User: How does a binder grip a site where exposed aromatic and aliphatic side chains lie among loop backbone and acidic groups?

Model: It has to cover the greasy patches without leaving polar groups stranded. Here the site belongs to a DUF2169 domain-containing protein from Burkholderiales, and the binder is a 72-residue helical miniprotein. All structures and outcomes discussed are computed predictions, not laboratory measurements.

User: The target is MRNDPTSWRWLPGRRVPGHGVASGGAADSPYPAGTIALQAPFFRARGVDLSPYFQGTLNVDLAPHLPPAVRPVFDGRLRWFGELEERFLLMPVALRHAGIVHEGLWYYPHPETKPAHFQRPTVVELLLPFIPDLALQAQVEVGFPGAG

The starting binder is DEWLEEHLRQYGGDEEIRRSAYELLPRFREVVRENYARRGEPDDGELTEDERRQFLDILSDPAHRLLAQRAQ

What do binder edits R27→F and V31→G do?

Model: In helix 2, R27 rests on target L38, and V31 on target A33 and A37. The pair is predicted to be severely damaging, leaving no reliable bound arrangement. Glycine may both remove contact and loosen the helix, but the edits cannot be separated.

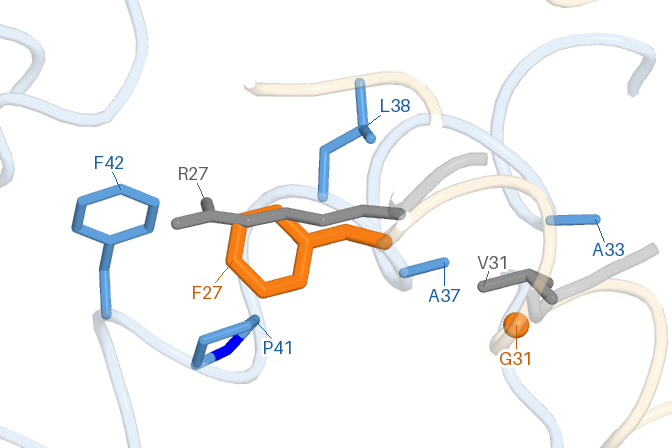
R27→F and V31→G near target A33, A37 and L38, with old side chains gray, new ones orange and target residues blue. Here and below, any dashes link polar atoms that lie close in one sampled model; some don't hold up in repeat predictions, and the text doesn't count them.

User: What about L24→V with D57→Y?

Model: Binder L24 touches target L38, W80 and F81, while D57 has no lasting partner. This candidate ranks lower. V24 reaches only L38, and Y57 meets target G20. Valine's weaker taste for helices may contribute.

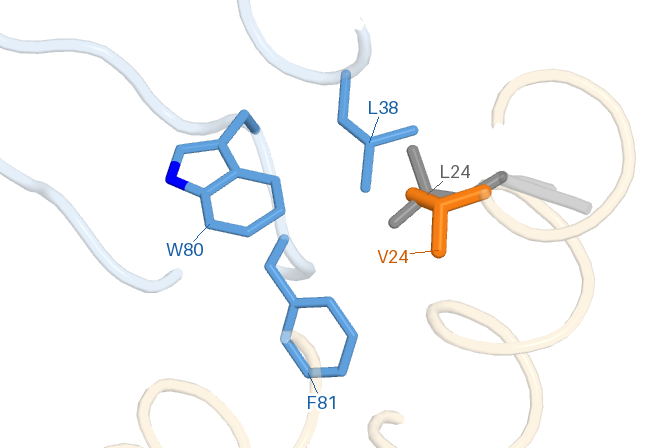
L24→V beside target L38, W80 and F81.

User: And F28→Y with P62→F?

Model: F28 contacts target A33, and P62, in helix 3, sits against target W80 and F81. The predicted effect is strongly negative. Y28 only grazes the target, while F62 adds target T35 and L84. Binder L24 and I58 lose W80, suggesting that the ring displaces its neighbors.

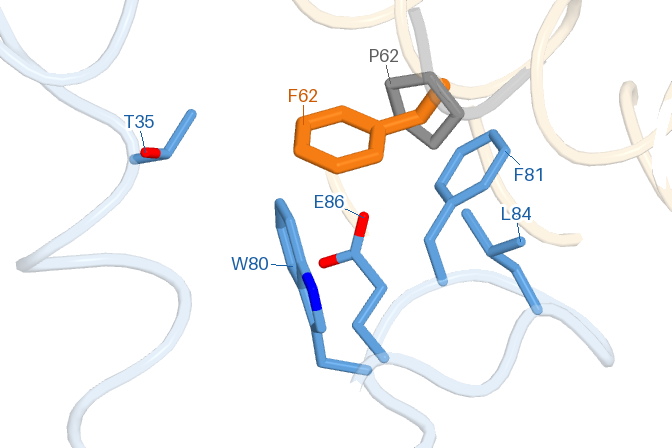
P62→F among target T35, W80, F81 and L84.

User: How do Q54→R and P62→A fare?

Model: Q54 touches target A33, and P62 the target's W80 and F81. The pair is predicted to boost binding and becomes the working design. R54 hydrogen-bonds to the backbone of target V21, S23 and A33. A62 keeps both aromatic contacts, and binder Q69 gains target L84 and E85. Alanine restores the backbone NH that proline lacks, possibly steadying the helix.

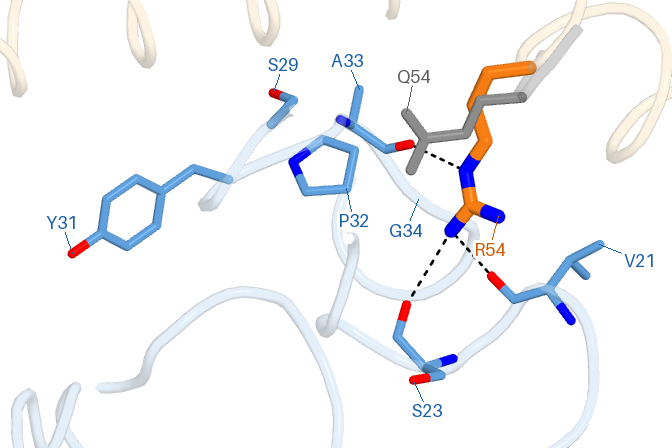
Q54→R near target V21, S23 and A33.

User: What if F28→Y comes with R39→Q?

Model: F28 lies on target A33, and binder R39 skims target S29 and Y31. The predicted effect is neutral, so neither is kept. Y28 retains A33, and Q39 settles against Y31. This makes phenylalanine at 62 the likelier culprit in the earlier pairing.

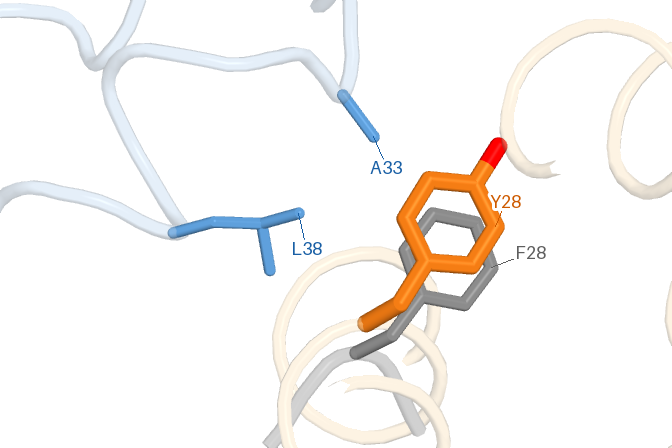
F28→Y beside target A33 and L38.

User: How about R38→K and A62→L?

Model: Binder R38 brushes target Y31, and A62 contacts target W80 and F81. These edits are predicted to be tolerated, but are not adopted. K38 leans on Y31 and L62 keeps both rings, although binder I17, I58 and A63 lose aromatic contacts. Leucine apparently fits without benefit.

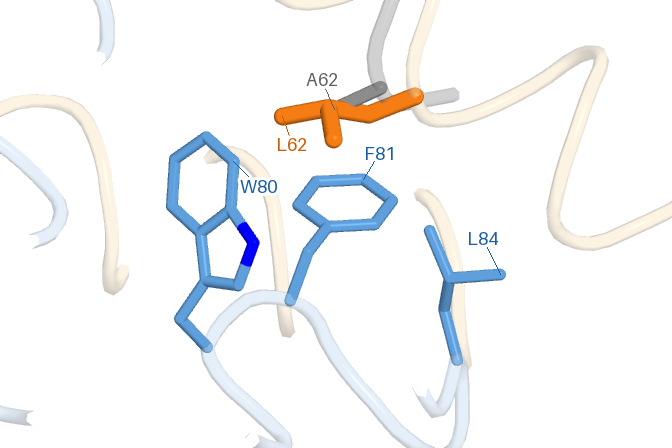
A62→L beside target W80, F81 and L84.

User: And I58→L with A63→P?

Model: I58 spans target V21, G34, L38 and W80, while A63 touches target F81. The candidate ranks level with the working design, which stays. L58 contacts target G34 and T35, with a backbone hydrogen bond to T35, and P63 retains F81. New contacts may offset the lost ones.

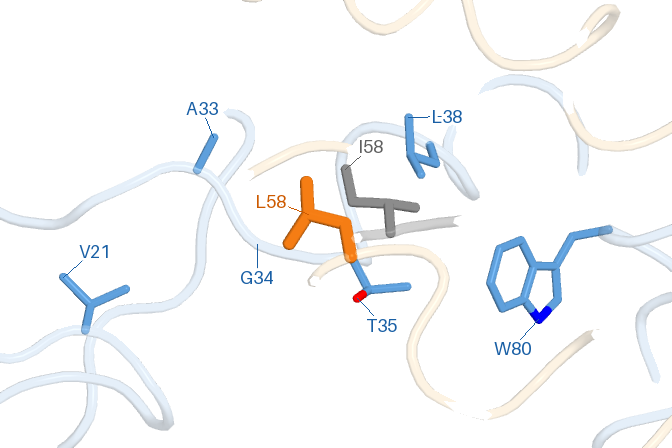
I58→L near target G34, T35, L38 and W80.

User: What do E16→L and R27→G do?

Model: E16, in helix 2, touches target G82 and E83, hydrogen-bonding to the E83 backbone despite their like charges. R27 lies along target L38 and P41. The pair is predicted to diminish binding sharply. L16 keeps only G82, and G27 has no stable contact. Losing both footholds probably outweighs any relief from repulsion.

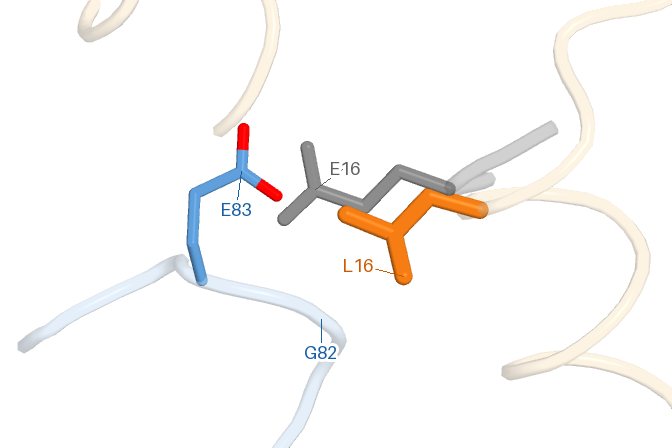
E16→L beside target G82 and E83.

User: What about R27→F with A62→Y?

Model: R27 covers target L38 and P41, and A62 target W80 and F81. This candidate ranks far lower. F27 scarcely reaches L38. Y62 leaves W80, contacting target F81, G82 and L84 and bonding to the E83 backbone, while binder E16 loses its own bond there. A ring at 62 may crowd this loop.

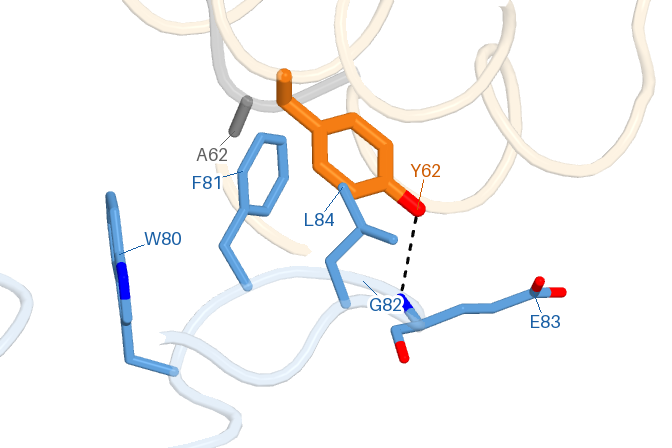
A62→Y near target W80, F81, G82, E83 and L84.

User: And E16→D with L24→P?

Model: E16 bonds to the target's E83 backbone, and L24 contacts target L38, W80 and F81. The predicted effect is heavily negative. The shorter D16 loses the bond but remains near the like charge, and P24 retains only L38. Proline probably also distorts helix 2.

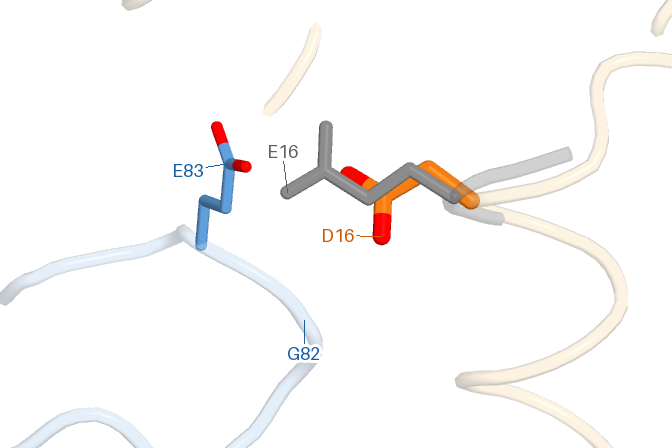
E16→D beside target G82 and E83.

User: How do R27→W and L66→R fare?

Model: R27 rests on target L38 and P41, and L66, in helix 3, on target F81 and L84. Predicted binding is essentially unchanged, and the working design stands. W27 preserves both contacts, while R66 meets target E83 and L84. Binder E16 loses its backbone bond, so that bond seems dispensable here.

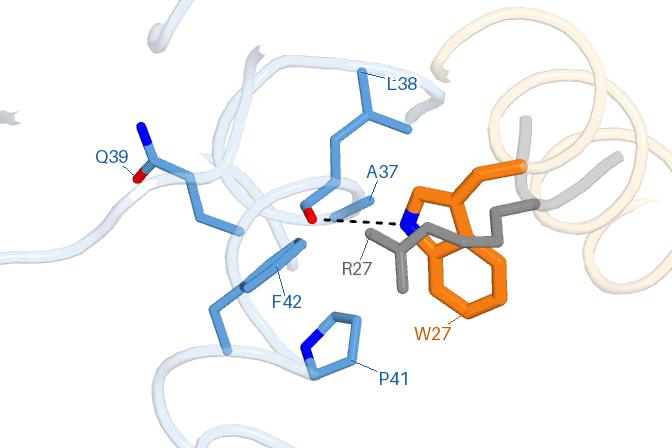
R27→W beside target L38 and P41.

User: What about F28→Q and L66→E?

Model: F28 touches target A33, and L66 target F81 and L84. Together the edits are predicted to be highly damaging. Q28 makes only glancing contact. E66 leaves F81 and bonds to the backbone of target E83, which binder E16 releases. Placing an acid beside E83 and removing the ring at 28 could both hurt.

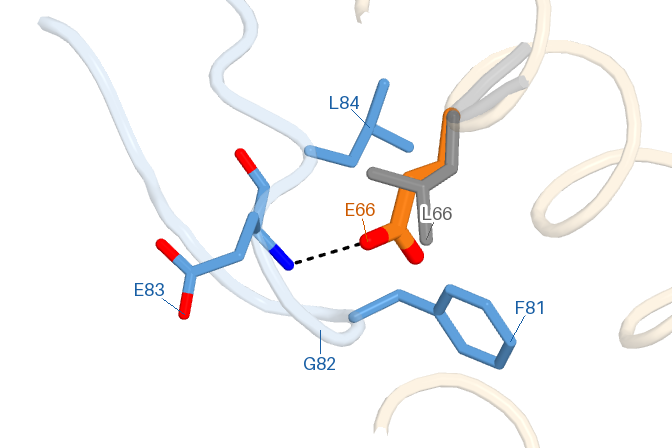
L66→E near target F81, G82, E83 and L84.

User: And R27→Y with L59→Y?

Model: R27 contacts target L38 and P41, and L59, in helix 3, target F81. The candidate ranks lower. Y59 keeps F81, but Y27 hardly meets either partner. Since tryptophan maintains those contacts, fit at 27 may matter more than charge.

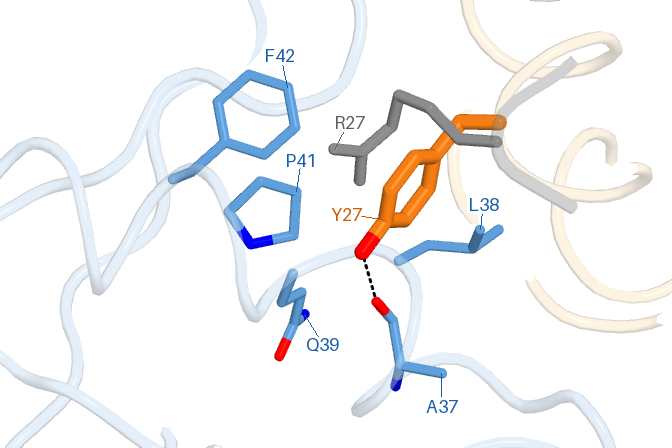
R27→Y beside target L38 and P41.

User: What do T48→S and R54→Q do?

Model: T48, in a binder loop, has no regular partner, while R54 bonds to the backbone of target V21, S23 and A33. The pair is predicted to be tolerated, and the working design keeps R54. S48 stays clear of the target, and Q54 just brushes target A26 and A33. Alanine at 62 may therefore explain more of the earlier gain than arginine does.

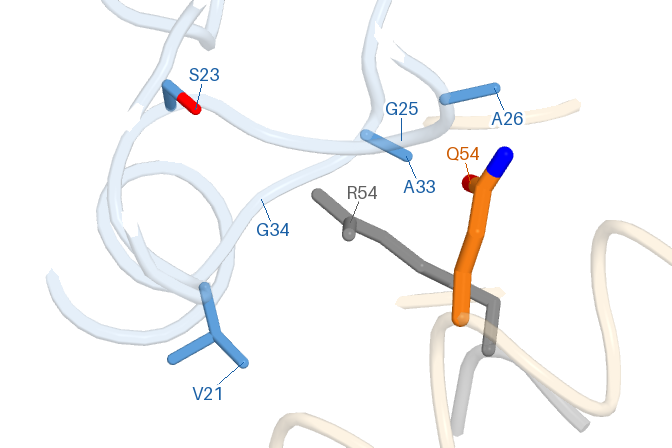
R54→Q near target V21, S23, A26 and A33.

User: How about L24→S and L59→I?

Model: L24 touches target L38, W80 and F81, and L59 touches the same F81. This combination is predicted to be advantageous and becomes the working design. S24 retains only L38, I59 keeps F81, and binder R27 and V31 both gain target Q55. Helix 2 may settle differently, but valine and proline also keep only L38, so the contacts at 24 do not explain the gain.

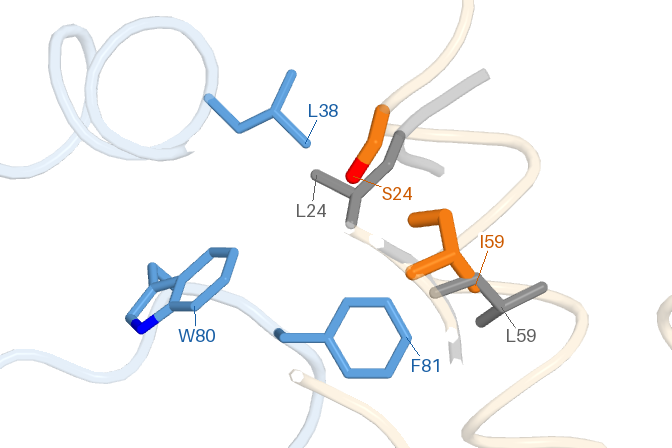
L24→S and L59→I beside target L38, W80 and F81.

User: And N35→H with D50→A?

Model: Binder N35 lies against target F54, and D50 has no persistent contact. The candidate ranks about equally and is not carried forward. H35 switches to target P32, and A50 grazes target Y31, suggesting an accommodating rim.

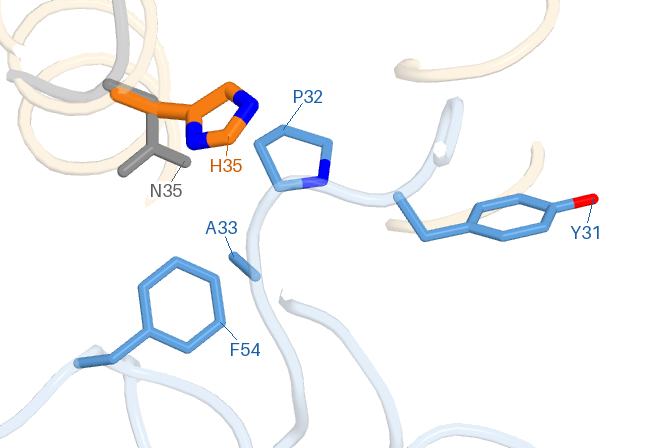
N35→H near target P32 and F54.

User: What about R27→N and R39→A?

Model: R27 hydrogen-bonds to target Q55 and the A37 backbone while lying over target L38 and P41. Binder R39 touches target P30. The edits are predicted to diminish binding. N27 keeps A37 and P41 but loses L38 and Q55, and A39 merely skims target Y31. New binder hydrogen bonds to target Y31 and P32 apparently cannot offset the shorter reach.

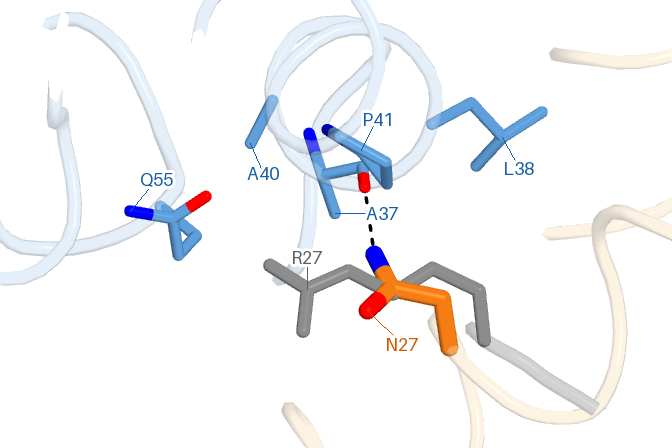
R27→N near target A37, L38, P41 and Q55.

User: Which design comes out best overall?

Model: The one carrying L24→S, Q54→R, L59→I and P62→A ranks higher than the start, with a confidently predicted interface.

Its sequence is DEWLEEHLRQYGGDEEIRRSAYESLPRFREVVRENYARRGEPDDGELTEDERRRFLDIISDAAHRLLAQRAQ

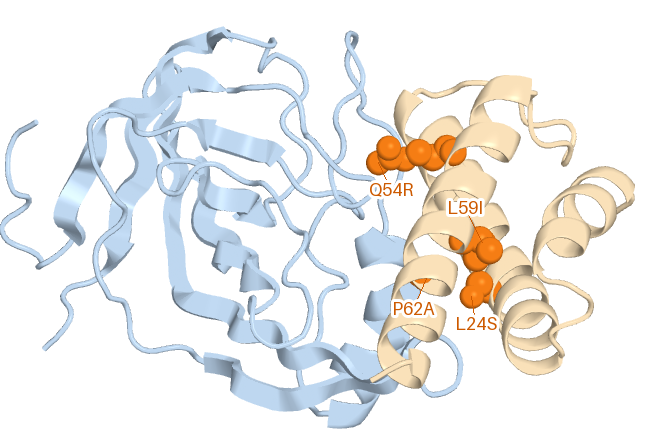
The final complex, with the target pale blue, the binder pale orange and side chains differing from the start as orange spheres.

User: So what does this target want from a binder?

Model: The predictions favor compact, mostly nonpolar cover for target W80, F81 and L84, supplied by binder I17, S20, I59, A62 and L66, with I58 over target G34, T35 and L38. Along helix 2, they favor a ring at 28 against target A33 and a far-reaching side chain at 27 across target L38 and P41, while serine suffices at 24. Binder E16 and Q69 bond to target backbone, and R65 forms a salt bridge with target E86, though the backbone bonds from E16 and R54 appear optional.

They argue against aromatic rings at 62, an acid at 66, shortening 27, and proline or glycine within helix 2. Because every edit comes paired with another, each single-position preference remains an inference.